# Mutational analysis of a minibinder against a SnoaL-like protein

The target is a SnoaL-like domain-containing protein from Oscillospiraceae, or possibly one domain of it: MELGYDSFSSELPEDCLELLFQLGKEKGVDPLASIESEDYFCKLCASYSGPAEGRAAFFQTAIERDFKVMKEAPVWIQGSEWPFYRGKPMMFVGQLDTVVHWDGIASTVSFYVFWDWESGKVQTITQCD

The starting design is a 63-residue minibinder: SSSMRVEFHILFGGKETTVIVENPKSVEEILDALAEGLSKVLPPLMEEIKKRLLERVRKLFEQ

Modelled complex:
């Protein structure tokens, strides 16, 4: 019974990872986006003990429950950077995309606003292309 | 001569608007336009978010 949490916390099983990537895609959730995201999803994978055919629904429910959005999911320009607070994902509030055209050449800086209801903390993620 | 166009695509709580500033003469012109646009989509309870976004955008346009 030495199938300890130490080895689990460093790796997502490949079949779990493939499924989580597919399920998170439309919501802008990436299980490998950060150490905090990997830890959350490793624990999620370890917590499922049901039959194989129920696993997708279990993951989908957890993603919908925990990666909260006010209305629409973030549209990341550099890939997901969904922030966490105290081990839980923060709620997505909205985004501001700034496109600057300088002599016909465009660049984008996008700001993504997240909120933790319990603490009142606000975090803004910035991406550039 | 040089030309500059700034587009803000603002999406909050299912509301969205676009603000365009052509050849702004100052950072304050850009920020004033953004502030007006943010007020259209952000309820008064989210005034702190508006202030934080304006400050972040100011940093983009100042040295």
């Amino acid at each position: 019974m030495e199938l300890g949490y130490d080895s689990f916390s460093s790796e997502l099983p490949e079949d779990c990872l493939e499924l989580l990537f597919q399920l998170g895609k439309e919501k802008g959730v990436d299980p490998l986006a950060s150490i905090e995201s990997e830890d959350y999803f490793c624990k999620l994978c370890a917590s499922y003990s049901g039959p194989a055919e129920g696993r997708a629904a279990f993951f989908q429910t957890a993603i919908e429950r925990d990666f909260k959005v006010m209305k629409e999911a973030p549209v990341w320009i550099q890939g997901s950077e969904w922030p966490f607070y105290r081990g839980k994902p923060m709620m997505f509030v909205g985004q501001l995309d700034t496109v600057v055209h300088w002599d016909g050449i465009a660049s984008t800086v996008s700001f993504y606003v997240f909120w933790d209801w319990e603490s009142g903390k606000v975090q803004t993620i910035t991406q550039c292309d | 001569s040089s030309s500059m166009r700034v587009e803000f695509h603002i999406l909050f709580g299912g509301k969205e608007t676009t603000v365009i500033v052509e050849n702004p003469k100052s950072v304050e012109e850009i920020l004033d336009a953004l502030a007006e646009g943010l007020s259209k989509v952000l309820p008064p309870l989210m005034e702190e978010i508006k202030k934080r976004l304006l400050e972040r955008v100011r940093k983009l346009f100042e040295q």

The site centres on the target strand V93 to W102, which pairs with the binder's first strand through backbone hydrogen bonds. Beside it, the binder's second helix covers a hydrophobic sheet face that includes target L96, V109, F111 and V113. All residues named here with numbers above 63 belong to the target.

Structures and outcomes alike come from prediction, not measurement. Each variant is made from the running best, initially the starting design, and replaces it only if predicted affinity is higher.

## The paired strand and its surroundings

The first variant, E7Y, alters a binder glutamate that pairs with the backbone of target V99, while resting against H101 and hydrogen bonding to it. Predicted affinity is much lower. The tyrosine keeps the pairing but lies against V99 instead of H101, and binder H9 stops packing against D97. A bulky ring may fit poorly here.

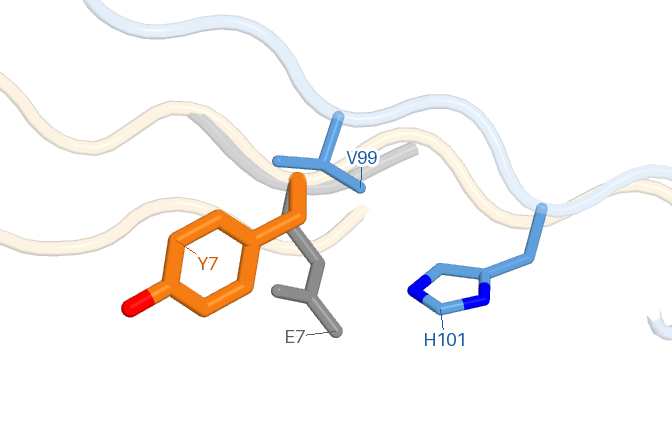
E7Y beside target V99 and H101, with the old side chain gray, the new one orange and target residues blue. Each close-up shows one of several predicted models, with close polar atoms joined by dashes; the description keeps to bonds found in a majority of the models.

E7N changes the same glutamate, this time together with F61Y, in a second-helix residue that touches target V100. This pair also has much lower predicted affinity. No reliable bound arrangement emerges, so contacts offer no explanation and neither mutation can be singled out.

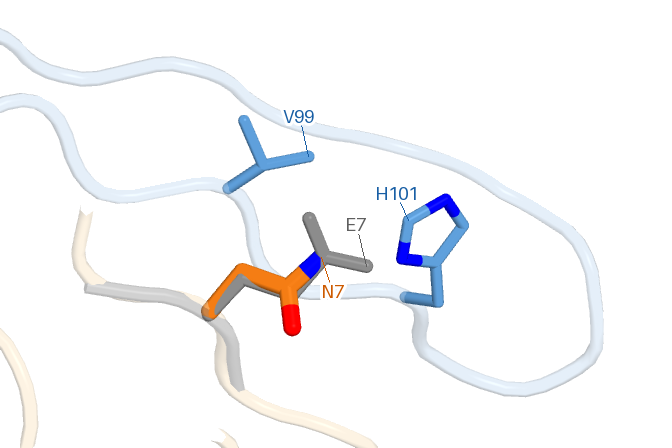
E7N, shown with target V99 and H101.

F12I and M46I are made together. Binder F12 lies across target V93, G94, Q95 and V113, and loop residue M46 meets M70 and V93. Predicted affinity falls sharply. I12 reaches only G94, I46 has no stable contact, and binder I49 and R52 lose V113 and V122 respectively. New contacts elsewhere apparently fail to replace this hydrophobic packing, although each mutation's share is unknown.

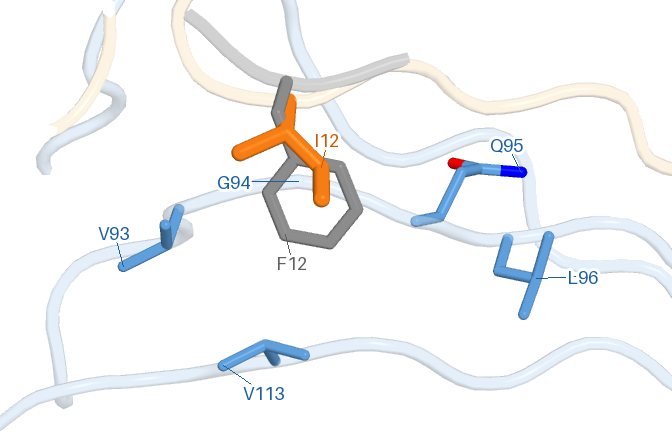
F12I with target V93, G94, Q95, L96 and V113.

In the second helix, R52Y replaces an arginine that leans on target V122 and hydrogen bonds to its backbone. The result is lower predicted affinity. The tyrosine touches M91 instead, and binder R56 loses its packing against T124, suggesting that the ring changes how the helix sits.

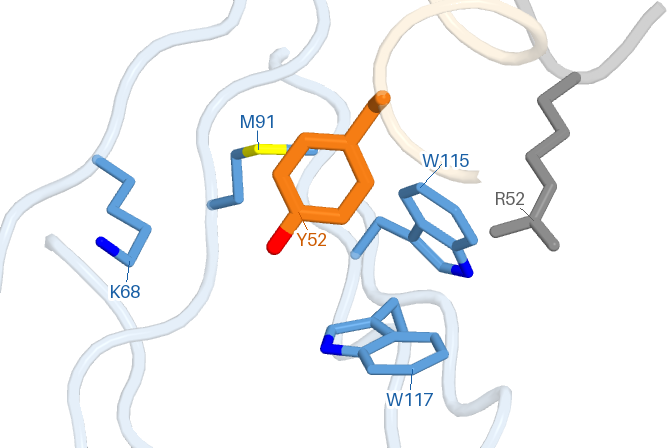
R52Y with target K68, M91, W115 and W117, the old binder superimposed on the new pose.

V6S changes a strand valine that only grazes target T98 and V99. Predicted affinity is far lower, and the complex cannot be modelled with confidence. Valine favors strand geometry and packs well in hydrophobic cores, so its role may be to support the binder's own fold.

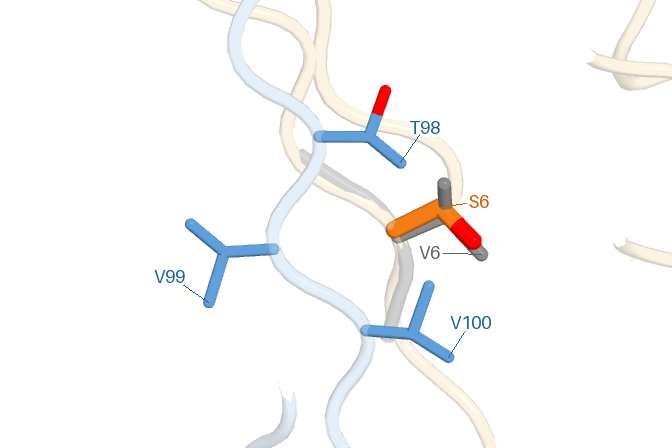
V6S near target T98, V99 and V100.

## The loops flanking the strand

Just beyond the strand, G13A adds a methyl group to a residue whose backbone bonds to that of target V93. Predicted affinity is essentially unchanged. Alanine preserves the bond and also touches M70, so there appears to be room for the methyl but little benefit from it.

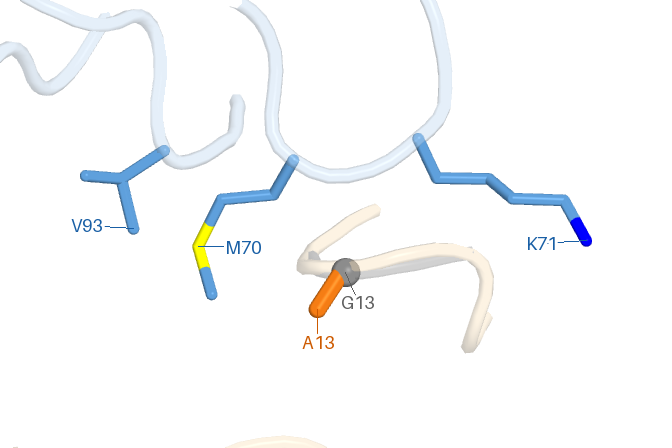
G13A with target M70, K71 and V93.

At the opposite end, S2K replaces a serine resting on target W102. The variant and the running best have similar predicted affinity. Lysine gives up W102 and merely brushes D103, which suggests that the original contact contributes little.

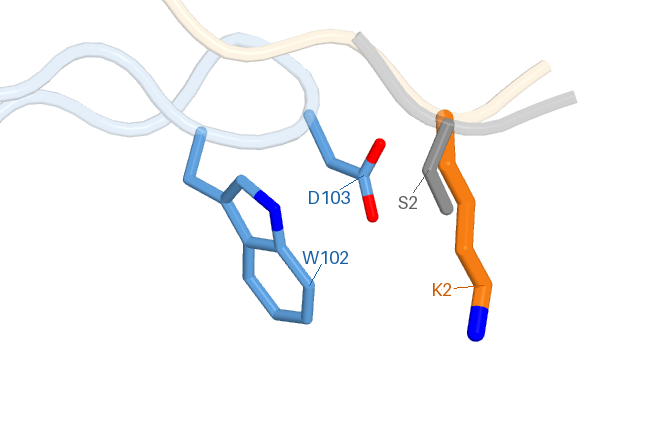
S2K beside target W102 and D103.

## The second helix and the N-terminal loop

R56S shortens a helix residue that lies against target F111 and T124 and hydrogen bonds to T126. Predicted affinity is higher, and R56S is carried forward in the running best. Serine retains only F111, while binder I49 gains contact with V122. The smaller side chain may let the helix settle more comfortably on the sheet, outweighing the lost bond.

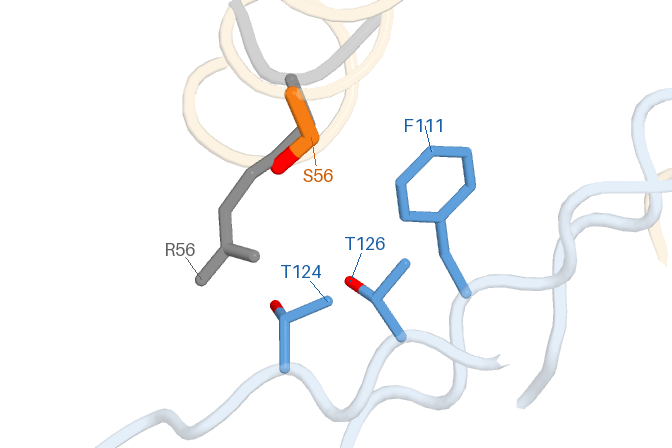
R56S with target F111, T124 and T126.

S3A removes the hydroxyl from a loop residue that hydrogen bonds to target D103 through its backbone. Predicted affinity stays about level. Alanine makes the same bonds, as expected when the side chain takes no part in them.

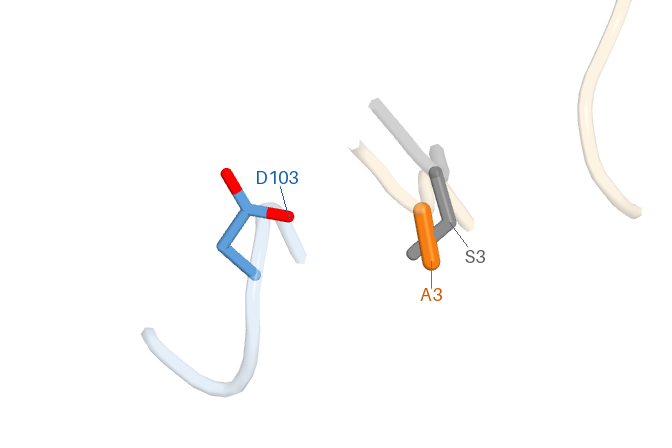
S3A next to target D103.

L53W enlarges a helix leucine seated among target L96, F111 and V113. The variant has lower predicted affinity. Tryptophan keeps these partners and adds G94 and Q95, but binder F12 loses Q95 and M46 loses M70 and V93. The large ring probably gains its contacts by displacing well-placed neighbours.

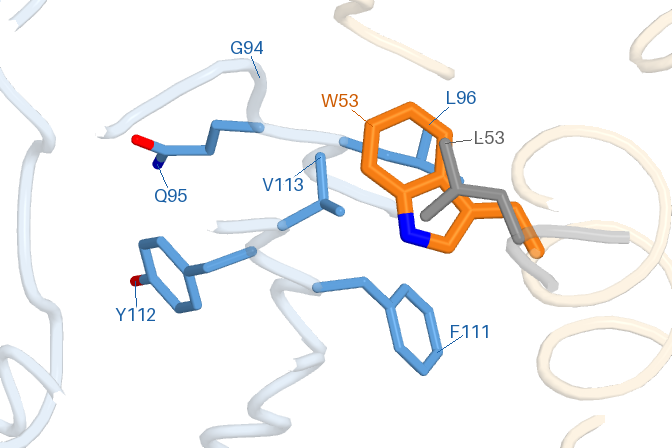
L53W among target G94, Q95, L96, F111, Y112 and V113.

R52E reverses the charge of the arginine that touches and bonds to target V122. There is no appreciable change in predicted affinity. Glutamate hydrogen bonds to T124 instead. Taken with R52Y, this suggests that a flexible polar side chain of either charge suits the position better than an aromatic one.

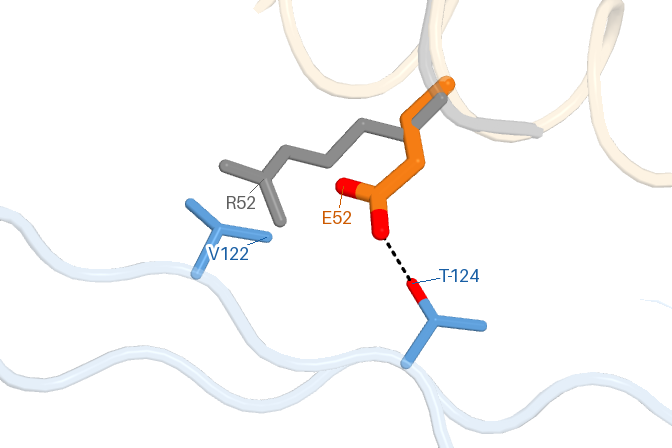
R52E with target V122 and T124.

## The middle of the strand and the adjoining core

H9N replaces a histidine that both pairs with and lies against target D97. Predicted affinity drops. The backbone pairing survives, but the packing does not, and binder R5 and E7 lose their side-chain contacts with H101. Histidine may help position this whole stretch of strand.

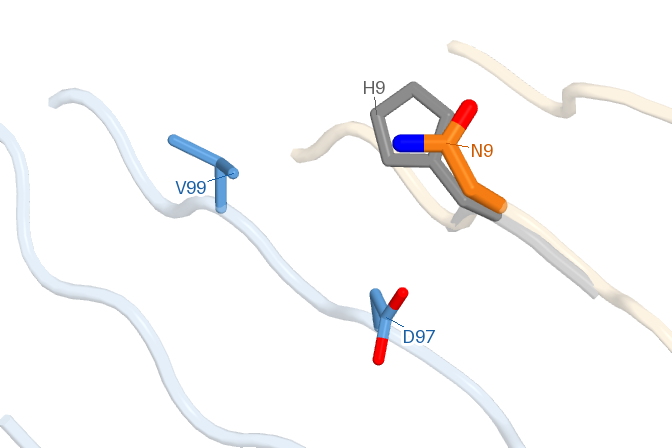
H9N beside target D97 and V99.

E7Q is combined with L34F, changing the glutamate next to target V99 and H101 and a first-helix leucine that touches L96. Predicted affinity is much lower. The model finds no dependable placement for the binder. Phenylalanine could crowd the core, but the two effects cannot be separated.

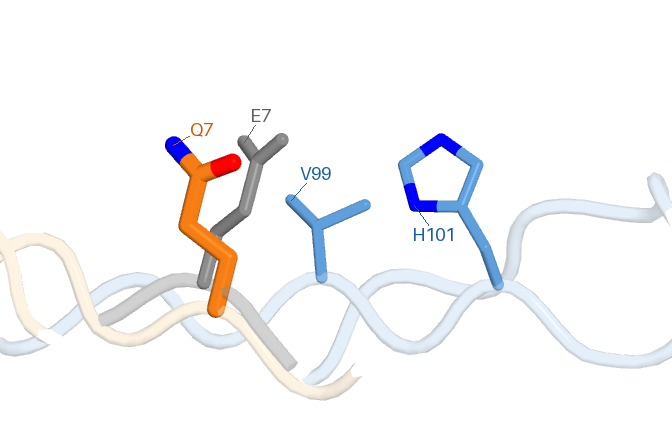
E7Q, shown with target V99 and H101.

E7I on its own puts a hydrophobic residue in place of the glutamate that bonds to target H101. Predicted affinity is about the same. Only the backbone pairing with V99 remains, so this position's H101 contacts appear dispensable, and their loss alone is unlikely to explain E7Y. Isoleucine's preference for strands may provide some compensation.

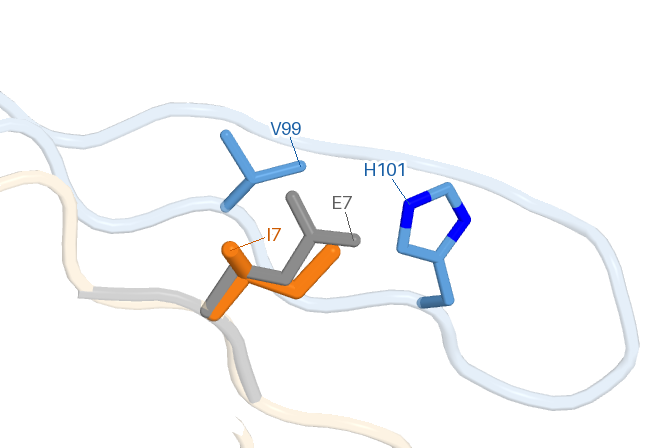
E7I beside target V99 and H101.

L34V shortens the leucine that reaches target L96. A large fall in predicted affinity follows. Valine scarcely reaches L96, binder E7 loses its bond to H101, and H9 and M46 no longer pack against D97 and V93 respectively. Such scattered losses suggest that leucine supports the binder's core as well as the interface.

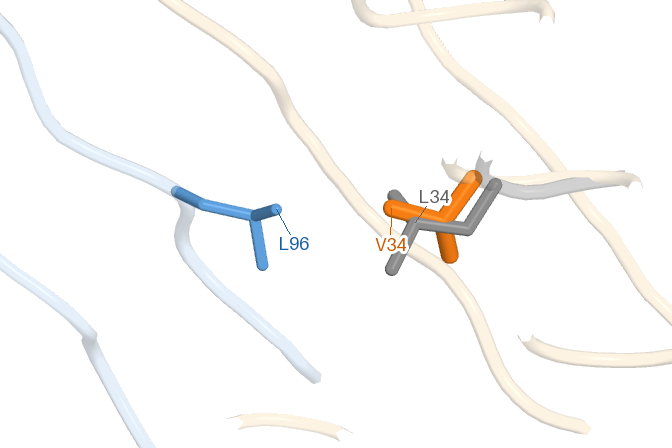
L34V with target L96.

F8T and F61Y together alter the phenylalanines that cover target L96 and T98 from the strand and V100 from the helix. Predicted affinity is far below that of the running best. T8 still touches L96 and hydrogen bonds to T98, but Y61 makes no lasting contact, and binder E7 and H9 lose side-chain interactions. Reduced hydrophobic cover is a plausible cause, though neither mutation is tested alone.

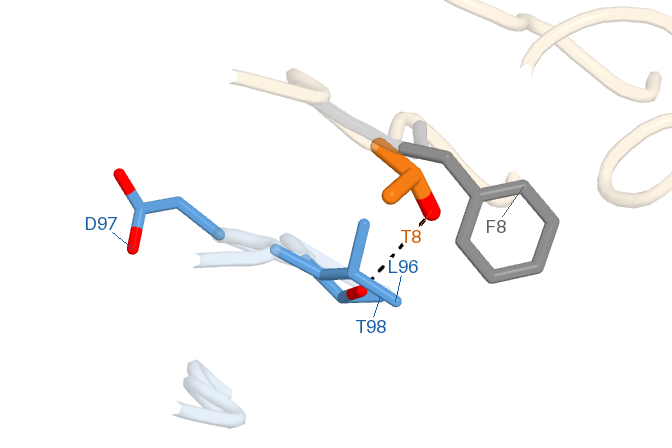
F8T with target L96, D97 and T98.

## The rim of the interface and the binder's surface

L11K changes a strand residue whose only contact is backbone pairing with target Q95. Predicted affinity rises, and L11K joins R56S in the running best. Lysine makes the same bond and no new one, so direct contacts do not explain the gain. Longer-range attraction to the acidic target residues E72 and D97 is one possibility.

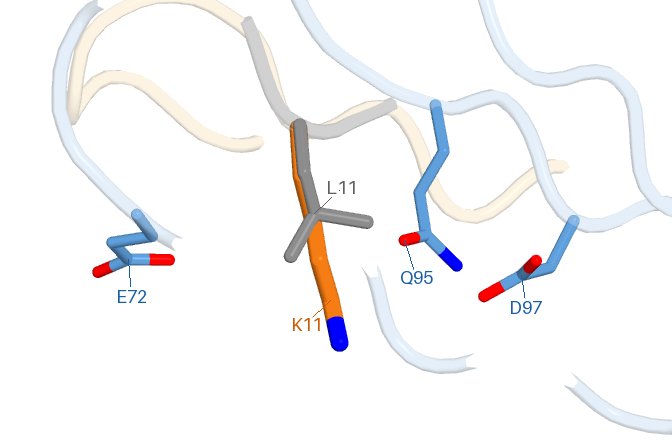
L11K near target E72, Q95 and D97.

K11F then exchanges that lysine, still paired with target Q95, for an aromatic residue. Predicted affinity is lower. The ring adds packing against Q95, but binder H9 and L53 lose theirs against D97 and L96. With both leucine and phenylalanine behind lysine, the position seems to prefer a polar or positive side chain.

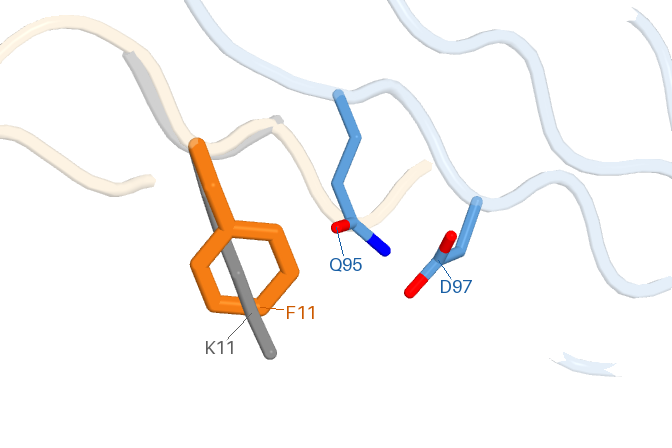
K11F beside target Q95 and D97.

E36R and L45S change a first-helix residue and a loop residue, neither in sustained contact with the target. The pair gives higher predicted affinity, and both mutations are kept. Neither new side chain engages the target, although binder L60 now touches T98. The effect is presumably indirect, perhaps through overall charge or loop conformation, and cannot be assigned to either mutation.

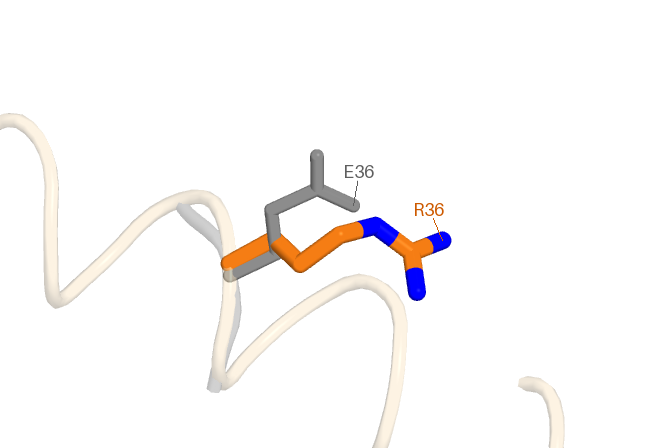
E36R, with no target residue close enough to be drawn.

## The resulting interface

The best design overall carries L11K, E36R, L45S and R56S: SSSMRVEFHIKFGGKETTVIVENPKSVEEILDALARGLSKVLPPSMEEIKKRLLESVRKLFEQ

Its predicted affinity is much higher than that of the starting design, and its interface is modelled with confidence.

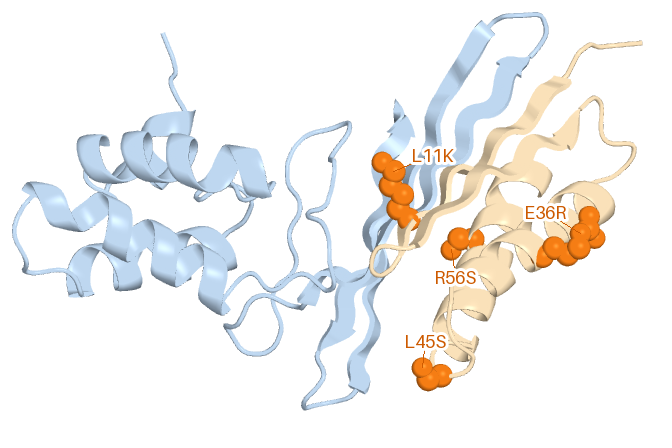
The final complex, with the target pale blue, the binder pale orange and side chains that differ from the start as orange spheres.

The predictions favor a binder whose backbone pairs with target V93, Q95, D97, V99, H101 and D103. Along this binder strand they favor valine at 6, histidine at 9, lysine at 11, and glutamate or isoleucine at 7. The adjoining hydrophobic surface is covered by binder M4, F8, F12, L34, M46, I49, L53, V57, L60 and F61. Size appears to matter here: leucine is preferred to valine at 34 and to tryptophan at 53, whereas support for keeping F8, F12, M46 and F61 comes only from paired mutations.

Around this core, the predictions favor a small serine at 56, a flexible polar residue at 52, and R36 together with S45, while positions 2, 3 and 13 tolerate the changes tried. They argue against serine at 6, aromatic rings at 7, 11 and 52, and added bulk that gains contacts at the expense of neighbouring packing.